# Binder design against an antitoxin VbhA domain-containing protein

The target was an antitoxin VbhA domain-containing protein from Eubacteriales.

Target sequence: MTKKKKAVETVSETTRAAENRFSKEQLLMSERFRDRRDIADALLDDGVLYTVRDVEQKVENYMKGKVK

Starting minibinder: SFEELLEGMKEFLEELGMDENLAEQMIENIKLILKEIRENPEHAEEYVESIEEQLEEYYDILGDKKVRKLFEKAMKEFMKELRKFAKEAKKKAN

Predicted structure:
């Protein structure tokens, strides 16, 4: 029981820690954010590294918050 | 071995002028996950998917079409061997 619970937490911690981190400039230049570049430019800060997941979540939250 | 293939990919990317920090980040992240597959094979499929996602994210930032095609080929070969390793690890855990 305890080892199983710890293993599940380790999977999440490991995959999160092992996610690629990119600069704002790299993310704005990537094909993935080509159509959302203006939104990402407004949401991201220079000098900070982001995962792709972080950026997609920020964009999604912005889109939802704008309507709600 | 996966480590030899991964070292070759790093060297290849660096020879093509890839940012050393990005190439090192990719290799270090994948090595971390490989260790976890060995230690937690029940979750190997989740770890394998994470590695594939990371390689695709790196693929997206490559600008040169020739480099992207070479990387894609190496990625597919690596993923094939990784999936074999993951199946073997899960089988031993059972």
């Amino acid at each position: 029981m305890t080892k199983k619970k710890k293993a599940v937490e380790t999977v999440s911690e490991t995959t999160r820690a092992a996610e690629n981190r990119f600069s704002k400039e790299q993310l704005l230049m990537s094909e993935r954010f080509r159509d959302r570049r203006d939104i990402a430019d407004a949401l991201l800060d220079d000098g900070v590294l982001y995962t792709v997941r972080d950026v997609e979540q920020k964009v999604e939250n912005y889109m939802k918050g704008k309507v709600k | 071995s996966f480590e030899e293939l991964l070292e070759g990919m790093k060297e290849f990317l660096e020879e093509l002028g890839m940012d050393e920090n990005l190439a090192e980040q990719m290799i270090e992240n994948i090595k971390l996950i490989l260790k976890e597959i060995r230690e937690n094979p029940e979750h190997a499929e989740e770890y394998v998917e994470s590695i594939e996602e990371q390689l695709e994210e790196y693929y997206d930032i490559l600008g040169d079409k020739k480099v992207r095609k070479l990387f894609e080929k190496a990625m597919k070969e690596f993923m094939k061997e990784l999936r074999k390793f993951a199946k073997e690890a899960k089988k031993k855990a059972n």

All structures and effects on binding described here were predicted by computation rather than measured.

## Candidate 1: glutamate 57 to lysine

Changing glutamate 57 to lysine, in the binder's third helix, made the modelled interaction much weaker. The glutamate had hydrogen-bonded to target Asn20 and rested against Phe22 and Val52. The variant could not be placed reliably, but a positive charge may be unwelcome near the target's Arg32 and Arg53. The starting sequence remained the working design.

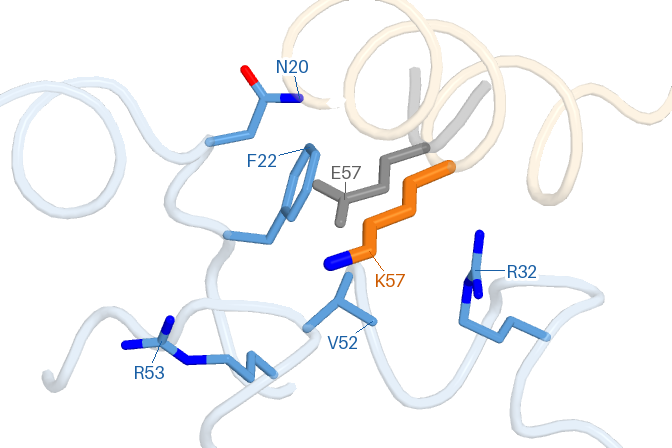
Glutamate 57 (old, gray) to lysine (new, orange), overlaid on the earlier pose, with target Asn20, Phe22, Arg32, Val52 and Arg53 in blue. These views use one predicted model apiece and draw its polar contacts as dashes; some don't hold up in repeat predictions, and the text doesn't count them.

## Candidate 2: asparagine 29 to phenylalanine, glutamate 57 to lysine

Combining asparagine 29 to phenylalanine with glutamate 57 to lysine was computed to be very unfavorable. Binder Asn29, in helix 2, had hydrogen-bonded to the backbone of target Ala18, which phenylalanine's ring cannot do. The pose was uncertain, and since the lysine alone had been very damaging, the phenylalanine's effect was unknown. Neither change was kept.

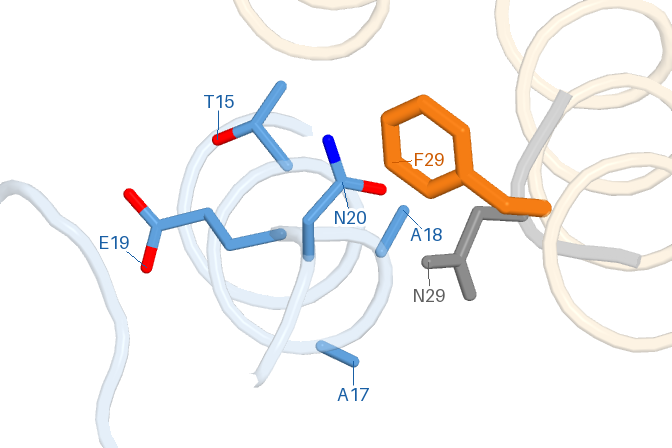
Asparagine 29 to phenylalanine, overlaid on the earlier pose, near target Ala18 and Asn20.

## Candidate 3: asparagine 29 to glycine

With asparagine 29 changed to glycine, the binder underperformed in silico and was set aside. No dependable pose emerged. Removing the side chain presumably sacrificed its hydrogen bond and contact with target Ala18, and glycine also tends to destabilize helices.

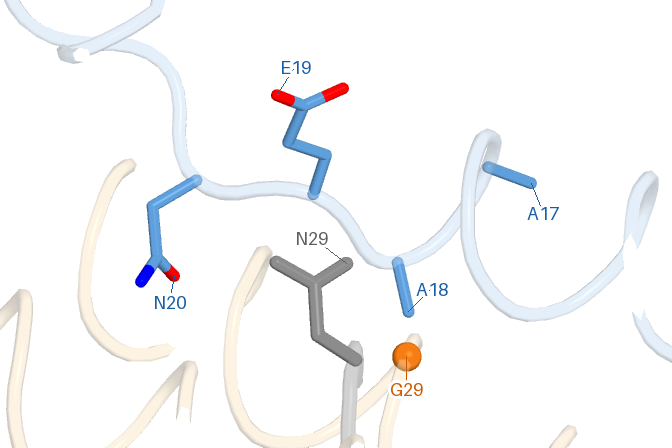
Asparagine 29 to glycine, beside target Ala17, Ala18, Glu19 and Asn20.

## Candidate 4: tyrosine 47 to glutamate

Tyrosine 47 to glutamate, in helix 3, weakened the modelled interaction and was dropped. The tyrosine had lain across Val11, Thr14 and Thr15 of a target helix. The variant's placement was uncertain, but a charged side chain probably covers these methyl-bearing residues less well than a ring.

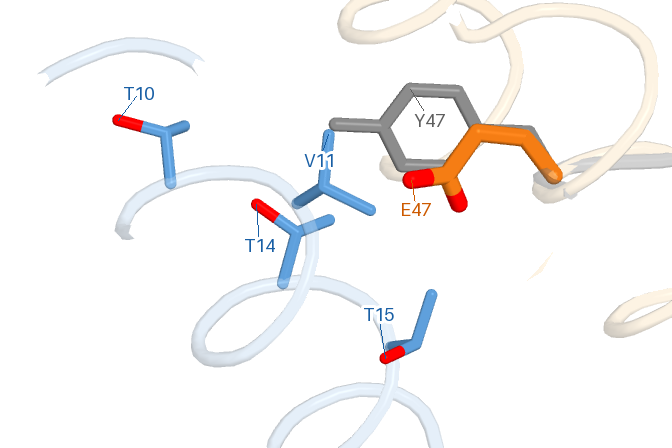
Tyrosine 47 to glutamate, overlaid on the earlier pose, with target Val11, Thr14 and Thr15.

## Candidate 5: isoleucine 61 to valine

Changing isoleucine 61 to valine left the modelled interaction about the same. In helix 3, the isoleucine had touched target Phe22 and Ser30, while the smaller valine reached only Phe22. Losing Ser30 apparently cost little, but with no gain the working design kept isoleucine.

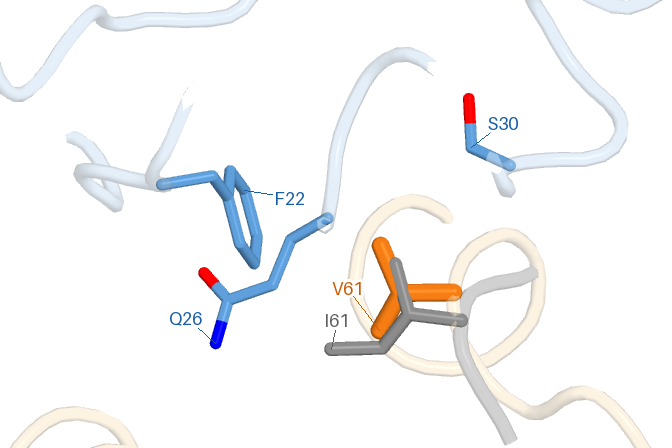
Isoleucine 61 to valine, near target Phe22 and Ser30.

## Candidate 6: leucine 22 to alanine

Leucine 22 to alanine was computed to be unfavorable and was rejected. This helix 2 leucine had nestled against target Phe22 and Gln26. Although the new pose was unreliable, alanine was probably too short to shield the aromatic ring from water.

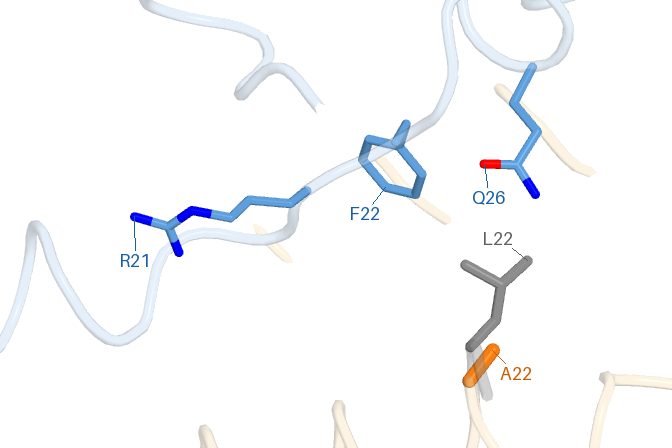
Leucine 22 to alanine, overlaid on the earlier pose, with target Arg21, Phe22 and Gln26.

## Candidate 7: glutamate 46 to methionine, tyrosine 47 to phenylalanine

Together, glutamate 46 to methionine and tyrosine 47 to phenylalanine were computed to be roughly neutral. In helix 3, the glutamate had only grazed target Val11, whereas methionine met Val8 and Val11. Phenylalanine retained the tyrosine's contacts with Val11 and Thr14 but lost Thr15. A gain may have offset a loss, or neither change mattered much. The pair was not adopted.

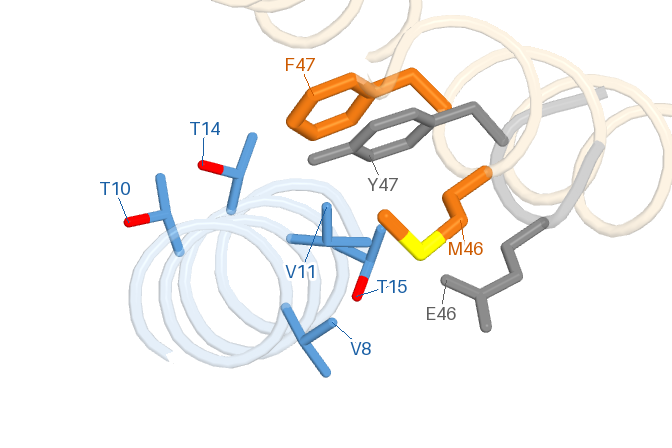
Tyrosine 47 to phenylalanine and glutamate 46 to methionine, with target Val8, Val11, Thr14 and Thr15.

## Candidate 8: isoleucine 33 to leucine, histidine 43 to phenylalanine

The binder carrying isoleucine 33 to leucine and histidine 43 to phenylalanine outperformed the working design in silico and replaced it. In helix 2, leucine kept the isoleucine's contact with target Ala18 and added Thr15. In the following loop, histidine had touched Val11, while phenylalanine spread over Ala7, Val8 and Val11. Broader nonpolar coverage of the target helix plausibly helped, though neither change could be credited separately.

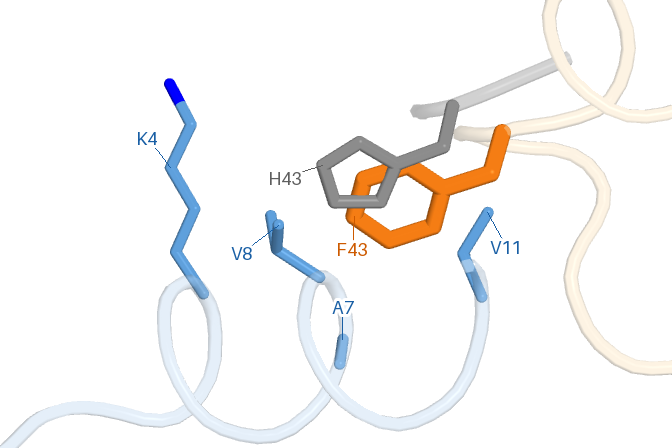
Histidine 43 to phenylalanine, with target Ala7, Val8 and Val11.

## Candidate 9: aspartate 60 to threonine

The modelled interaction weakened when aspartate 60, in helix 3, became threonine. The aspartate had formed a salt bridge with target Arg32 and a backbone hydrogen bond with Glu31. Threonine kept the backbone bond and hydrogen-bonded to Arg32, but this apparently could not replace the charge pair. Binder Glu57 also lost contact with target Phe22. Aspartate stayed.

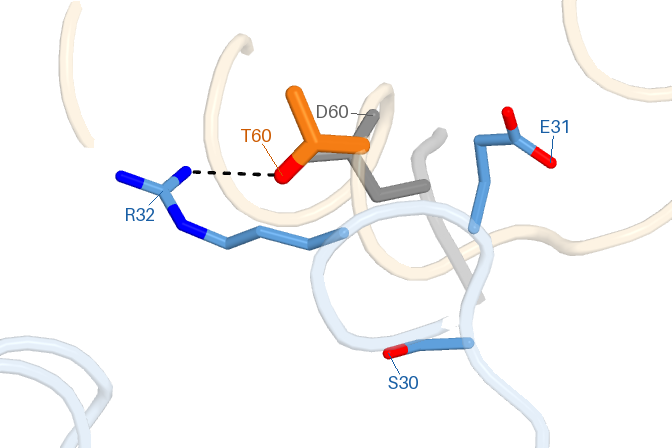
Aspartate 60 to threonine, beside target Ser30, Glu31 and Arg32.

## Candidate 10: glutamate 57 to alanine

Glutamate 57 to alanine underperformed badly in silico and was discarded. Alanine still touched target Phe22 but lost Val52 and the hydrogen bond to Asn20. Binder Gln54 also shifted its backbone-directed hydrogen bond from target Ala18 to Asn20. Since alanine adds no positive charge, the glutamate itself appeared to supply something valuable.

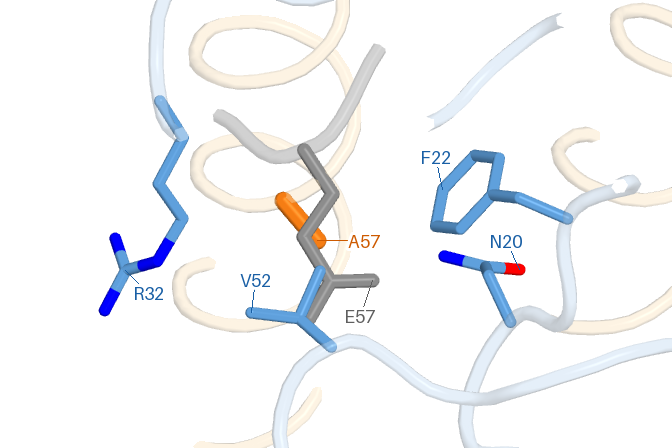
Glutamate 57 to alanine, with target Asn20, Phe22, Arg32 and Val52.

## Candidate 11: glutamate 57 to threonine

Changing glutamate 57 to threonine was computed to be unfavorable, though less so than alanine. Threonine preserved the Asn20 hydrogen bond and the Phe22 and Val52 contacts on the target, perhaps explaining the smaller penalty. The remaining loss may have reflected the missing negative charge, or binder Gln54 again letting go of target Ala18. Glutamate was retained.

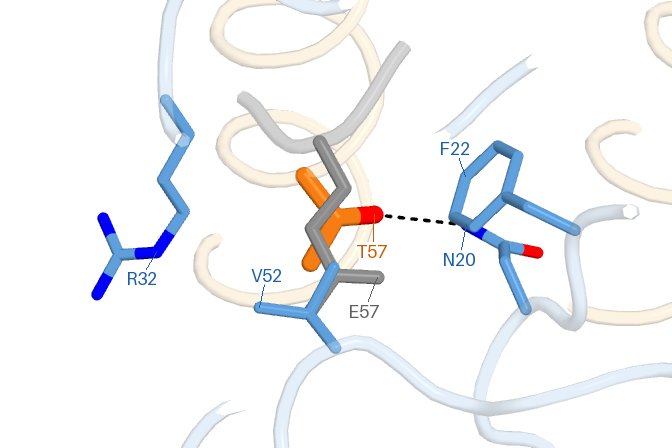
Glutamate 57 to threonine, with target Asn20, Phe22, Arg32 and Val52.

## Candidate 12: aspartate 60 to arginine

Aspartate 60 to arginine made the modelled interaction far weaker and was rejected. The salt bridge with target Arg32 gave way to neighboring positive charges, and the backbone bond to Glu31 disappeared. Binder Asn29 also lost a hydrogen bond to target Asn20. Repulsion likely explained why this fared worse than neutral threonine.

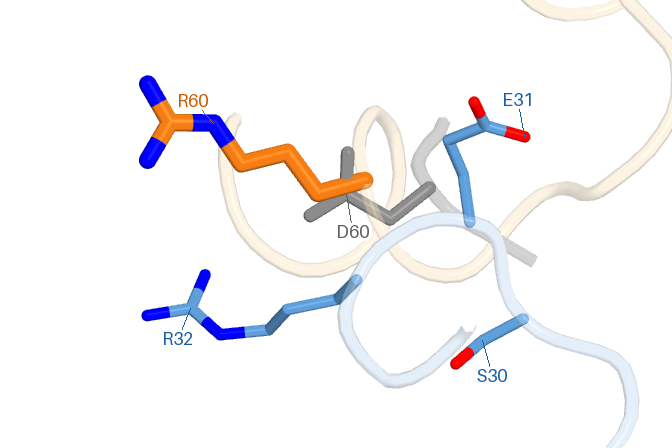
Aspartate 60 to arginine, beside target Glu31 and Arg32.

## Candidate 13: aspartate 60 to valine

With aspartate 60 changed to valine, the binder underperformed in silico, so aspartate stayed. Valine leaned against target Arg32 without the salt bridge or the Glu31 backbone bond, and binder Glu57 lost target Phe22. The substitutions here together suggested that touching Arg32 mattered less than complementing its charge.

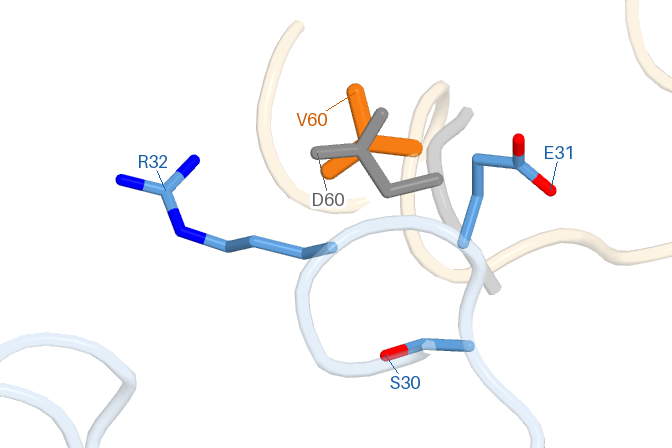
Aspartate 60 to valine, beside target Glu31 and Arg32.

## Candidate 14: phenylalanine 43 to leucine

Phenylalanine 43 to leucine gave a weaker modelled interaction and was not kept. From the binder's loop, leucine reached target Ala7 and Val11 but missed Val8. The broader ring seemed to cover this nonpolar patch better, even though the variant gained a contact between binder Asp60 and target Arg32.

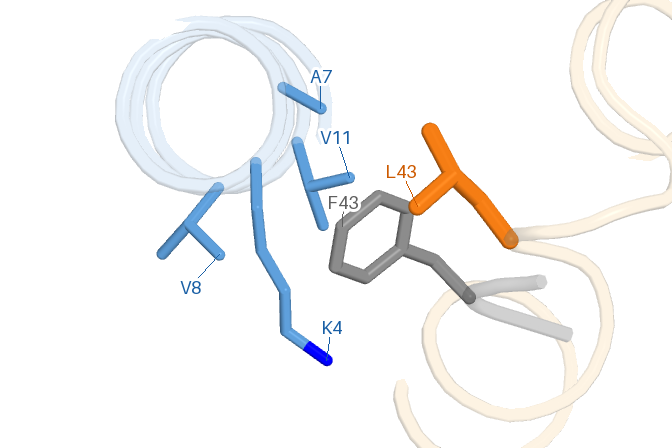
Phenylalanine 43 to leucine, with target Ala7, Val8 and Val11.

## Candidate 15: isoleucine 61 to leucine

Changing isoleucine 61 to leucine strengthened the modelled interaction, and this became the working design. Both side chains touched target Phe22 and Ser30, so the contacts did not explain the gain. Leucine branches farther from the backbone than isoleucine or valine, which may have suited the helix or improved the fit.

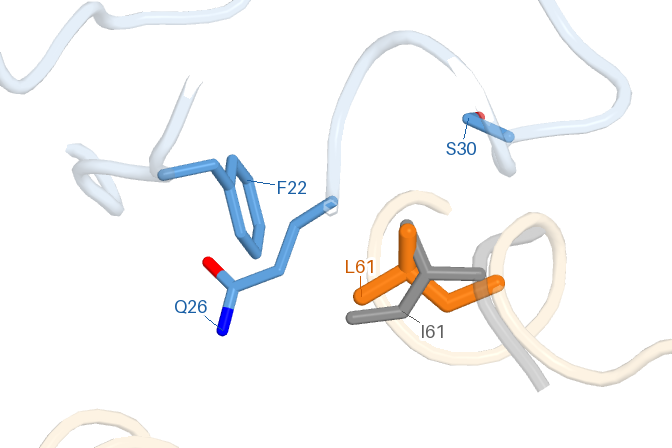
Isoleucine 61 to leucine, near target Phe22 and Ser30.

## Candidate 16: glutamine 54 to asparagine

Glutamine 54 to asparagine, in helix 3, was computed to be favorable and was carried forward. Like glutamine, asparagine hydrogen-bonded to the backbone of target Ala18, lay against Asn20 and bonded to it through its own backbone. The unchanged contacts left the cause open, though a shorter amide may hold the same arrangement with less flexibility to lose.

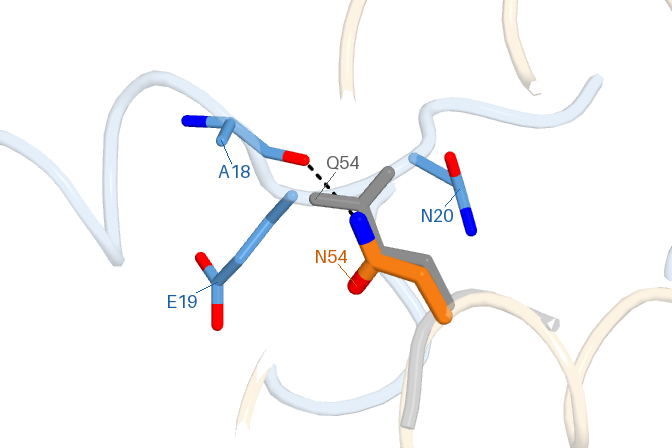
Glutamine 54 to asparagine, with target Ala18, Glu19 and Asn20.

## Candidate 17: leucine 32 to aspartate

The binder with leucine 32 changed to aspartate underperformed in silico and was dropped. In the working design, this helix 2 leucine only brushed target Thr14 and Ala18, and aspartate made no lasting contact. So small a loss of contact hardly explained the result, but aspartate may have disturbed the binder's helix.

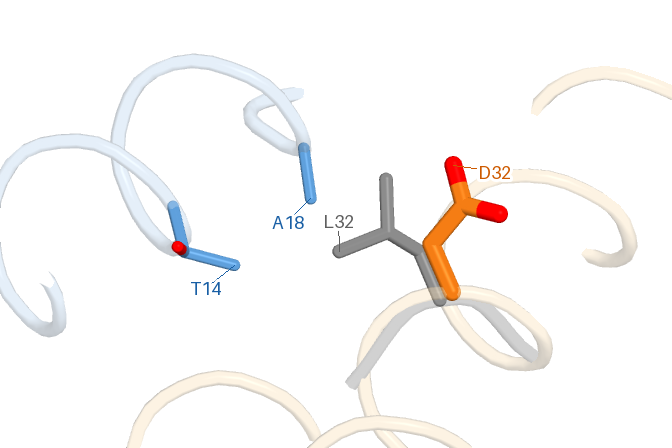
Leucine 32 to aspartate, near target Thr14 and Ala18.

## Candidate 18: tyrosine 47 to arginine

Tyrosine 47 to arginine sharply weakened the modelled interaction, and tyrosine was retained. Arginine touched target Val11 and hydrogen-bonded to its backbone and to Thr15, but lost Thr14. Binder Leu33 and Ser50 also came away from Thr15. With glutamate unfavorable too, this site seemed to prefer an aromatic face to either charge, even when new hydrogen bonds formed.

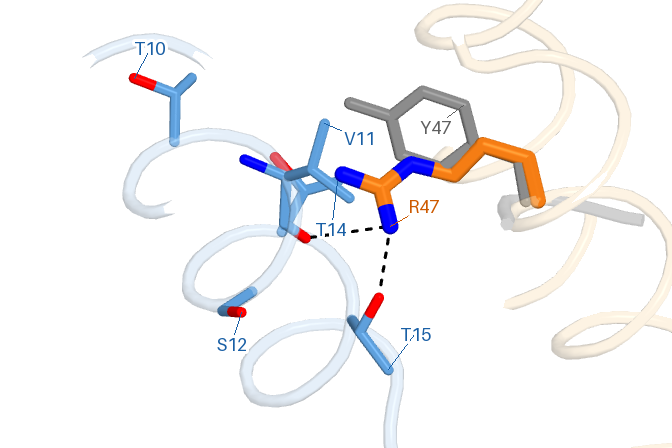
Tyrosine 47 to arginine, with target Val11, Thr14 and Thr15.

## Candidate 19: methionine 18 to leucine

Methionine 18 to leucine was computed to be unfavorable and was not adopted. Neither side chain, in this binder loop, made persistent contact with the target. Binder Asn54 and Tyr58 gained hydrogen bonds to target Asn20, while Asn54 lost its packing there. Any effect was presumably indirect, and the contacts offered no clear explanation.

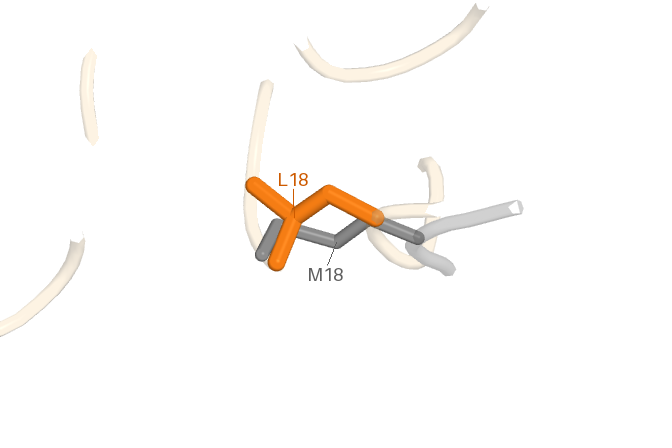
Methionine 18 to leucine, with no target residue near enough to be drawn.

## The final design

The best design overall was candidate 16, which far outperformed the start in silico and had a confidently predicted interface. It carried isoleucine 33 to leucine, histidine 43 to phenylalanine, glutamine 54 to asparagine and isoleucine 61 to leucine.

Final sequence: SFEELLEGMKEFLEELGMDENLAEQMIENIKLLLKEIRENPEFAEEYVESIEENLEEYYDLLGDKKVRKLFEKAMKEFMKELRKFAKEAKKKAN

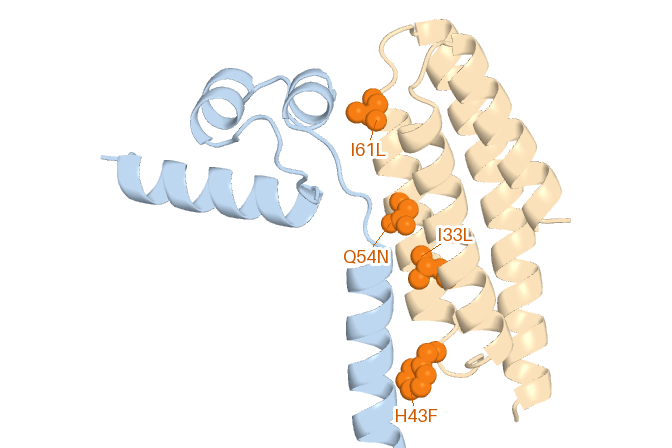
The final complex, with the target pale blue, the binder pale orange and side chains that differ from the start as orange spheres.

## What this target wants from a binder

Along the target helix from Ala7 to Ala18, the predictions favored broad nonpolar coverage: aromatic rings at binder positions 43 and 47, with Leu33 alongside, although that leucine was never tested alone. Around target Phe22, they favored leucines at binder positions 22 and 61.

At target Ala18 and Asn20, the predictions favored short hydrogen-bonding amides, the binder's Asn29 and Asn54. They also favored acidic side chains on the binder, with Glu57 bonding to target Asn20 and Asp60 pairing with target Arg32.

The changes to avoid, by these predictions, were above all a positive charge at binder position 47, 57 or 60, or alanine at 57. Other ways of removing those acids, placing an acid at 32 or 47, or shrinking residue 22, 29 or 43 also cost predicted binding, as did replacing Met18 with leucine away from the interface.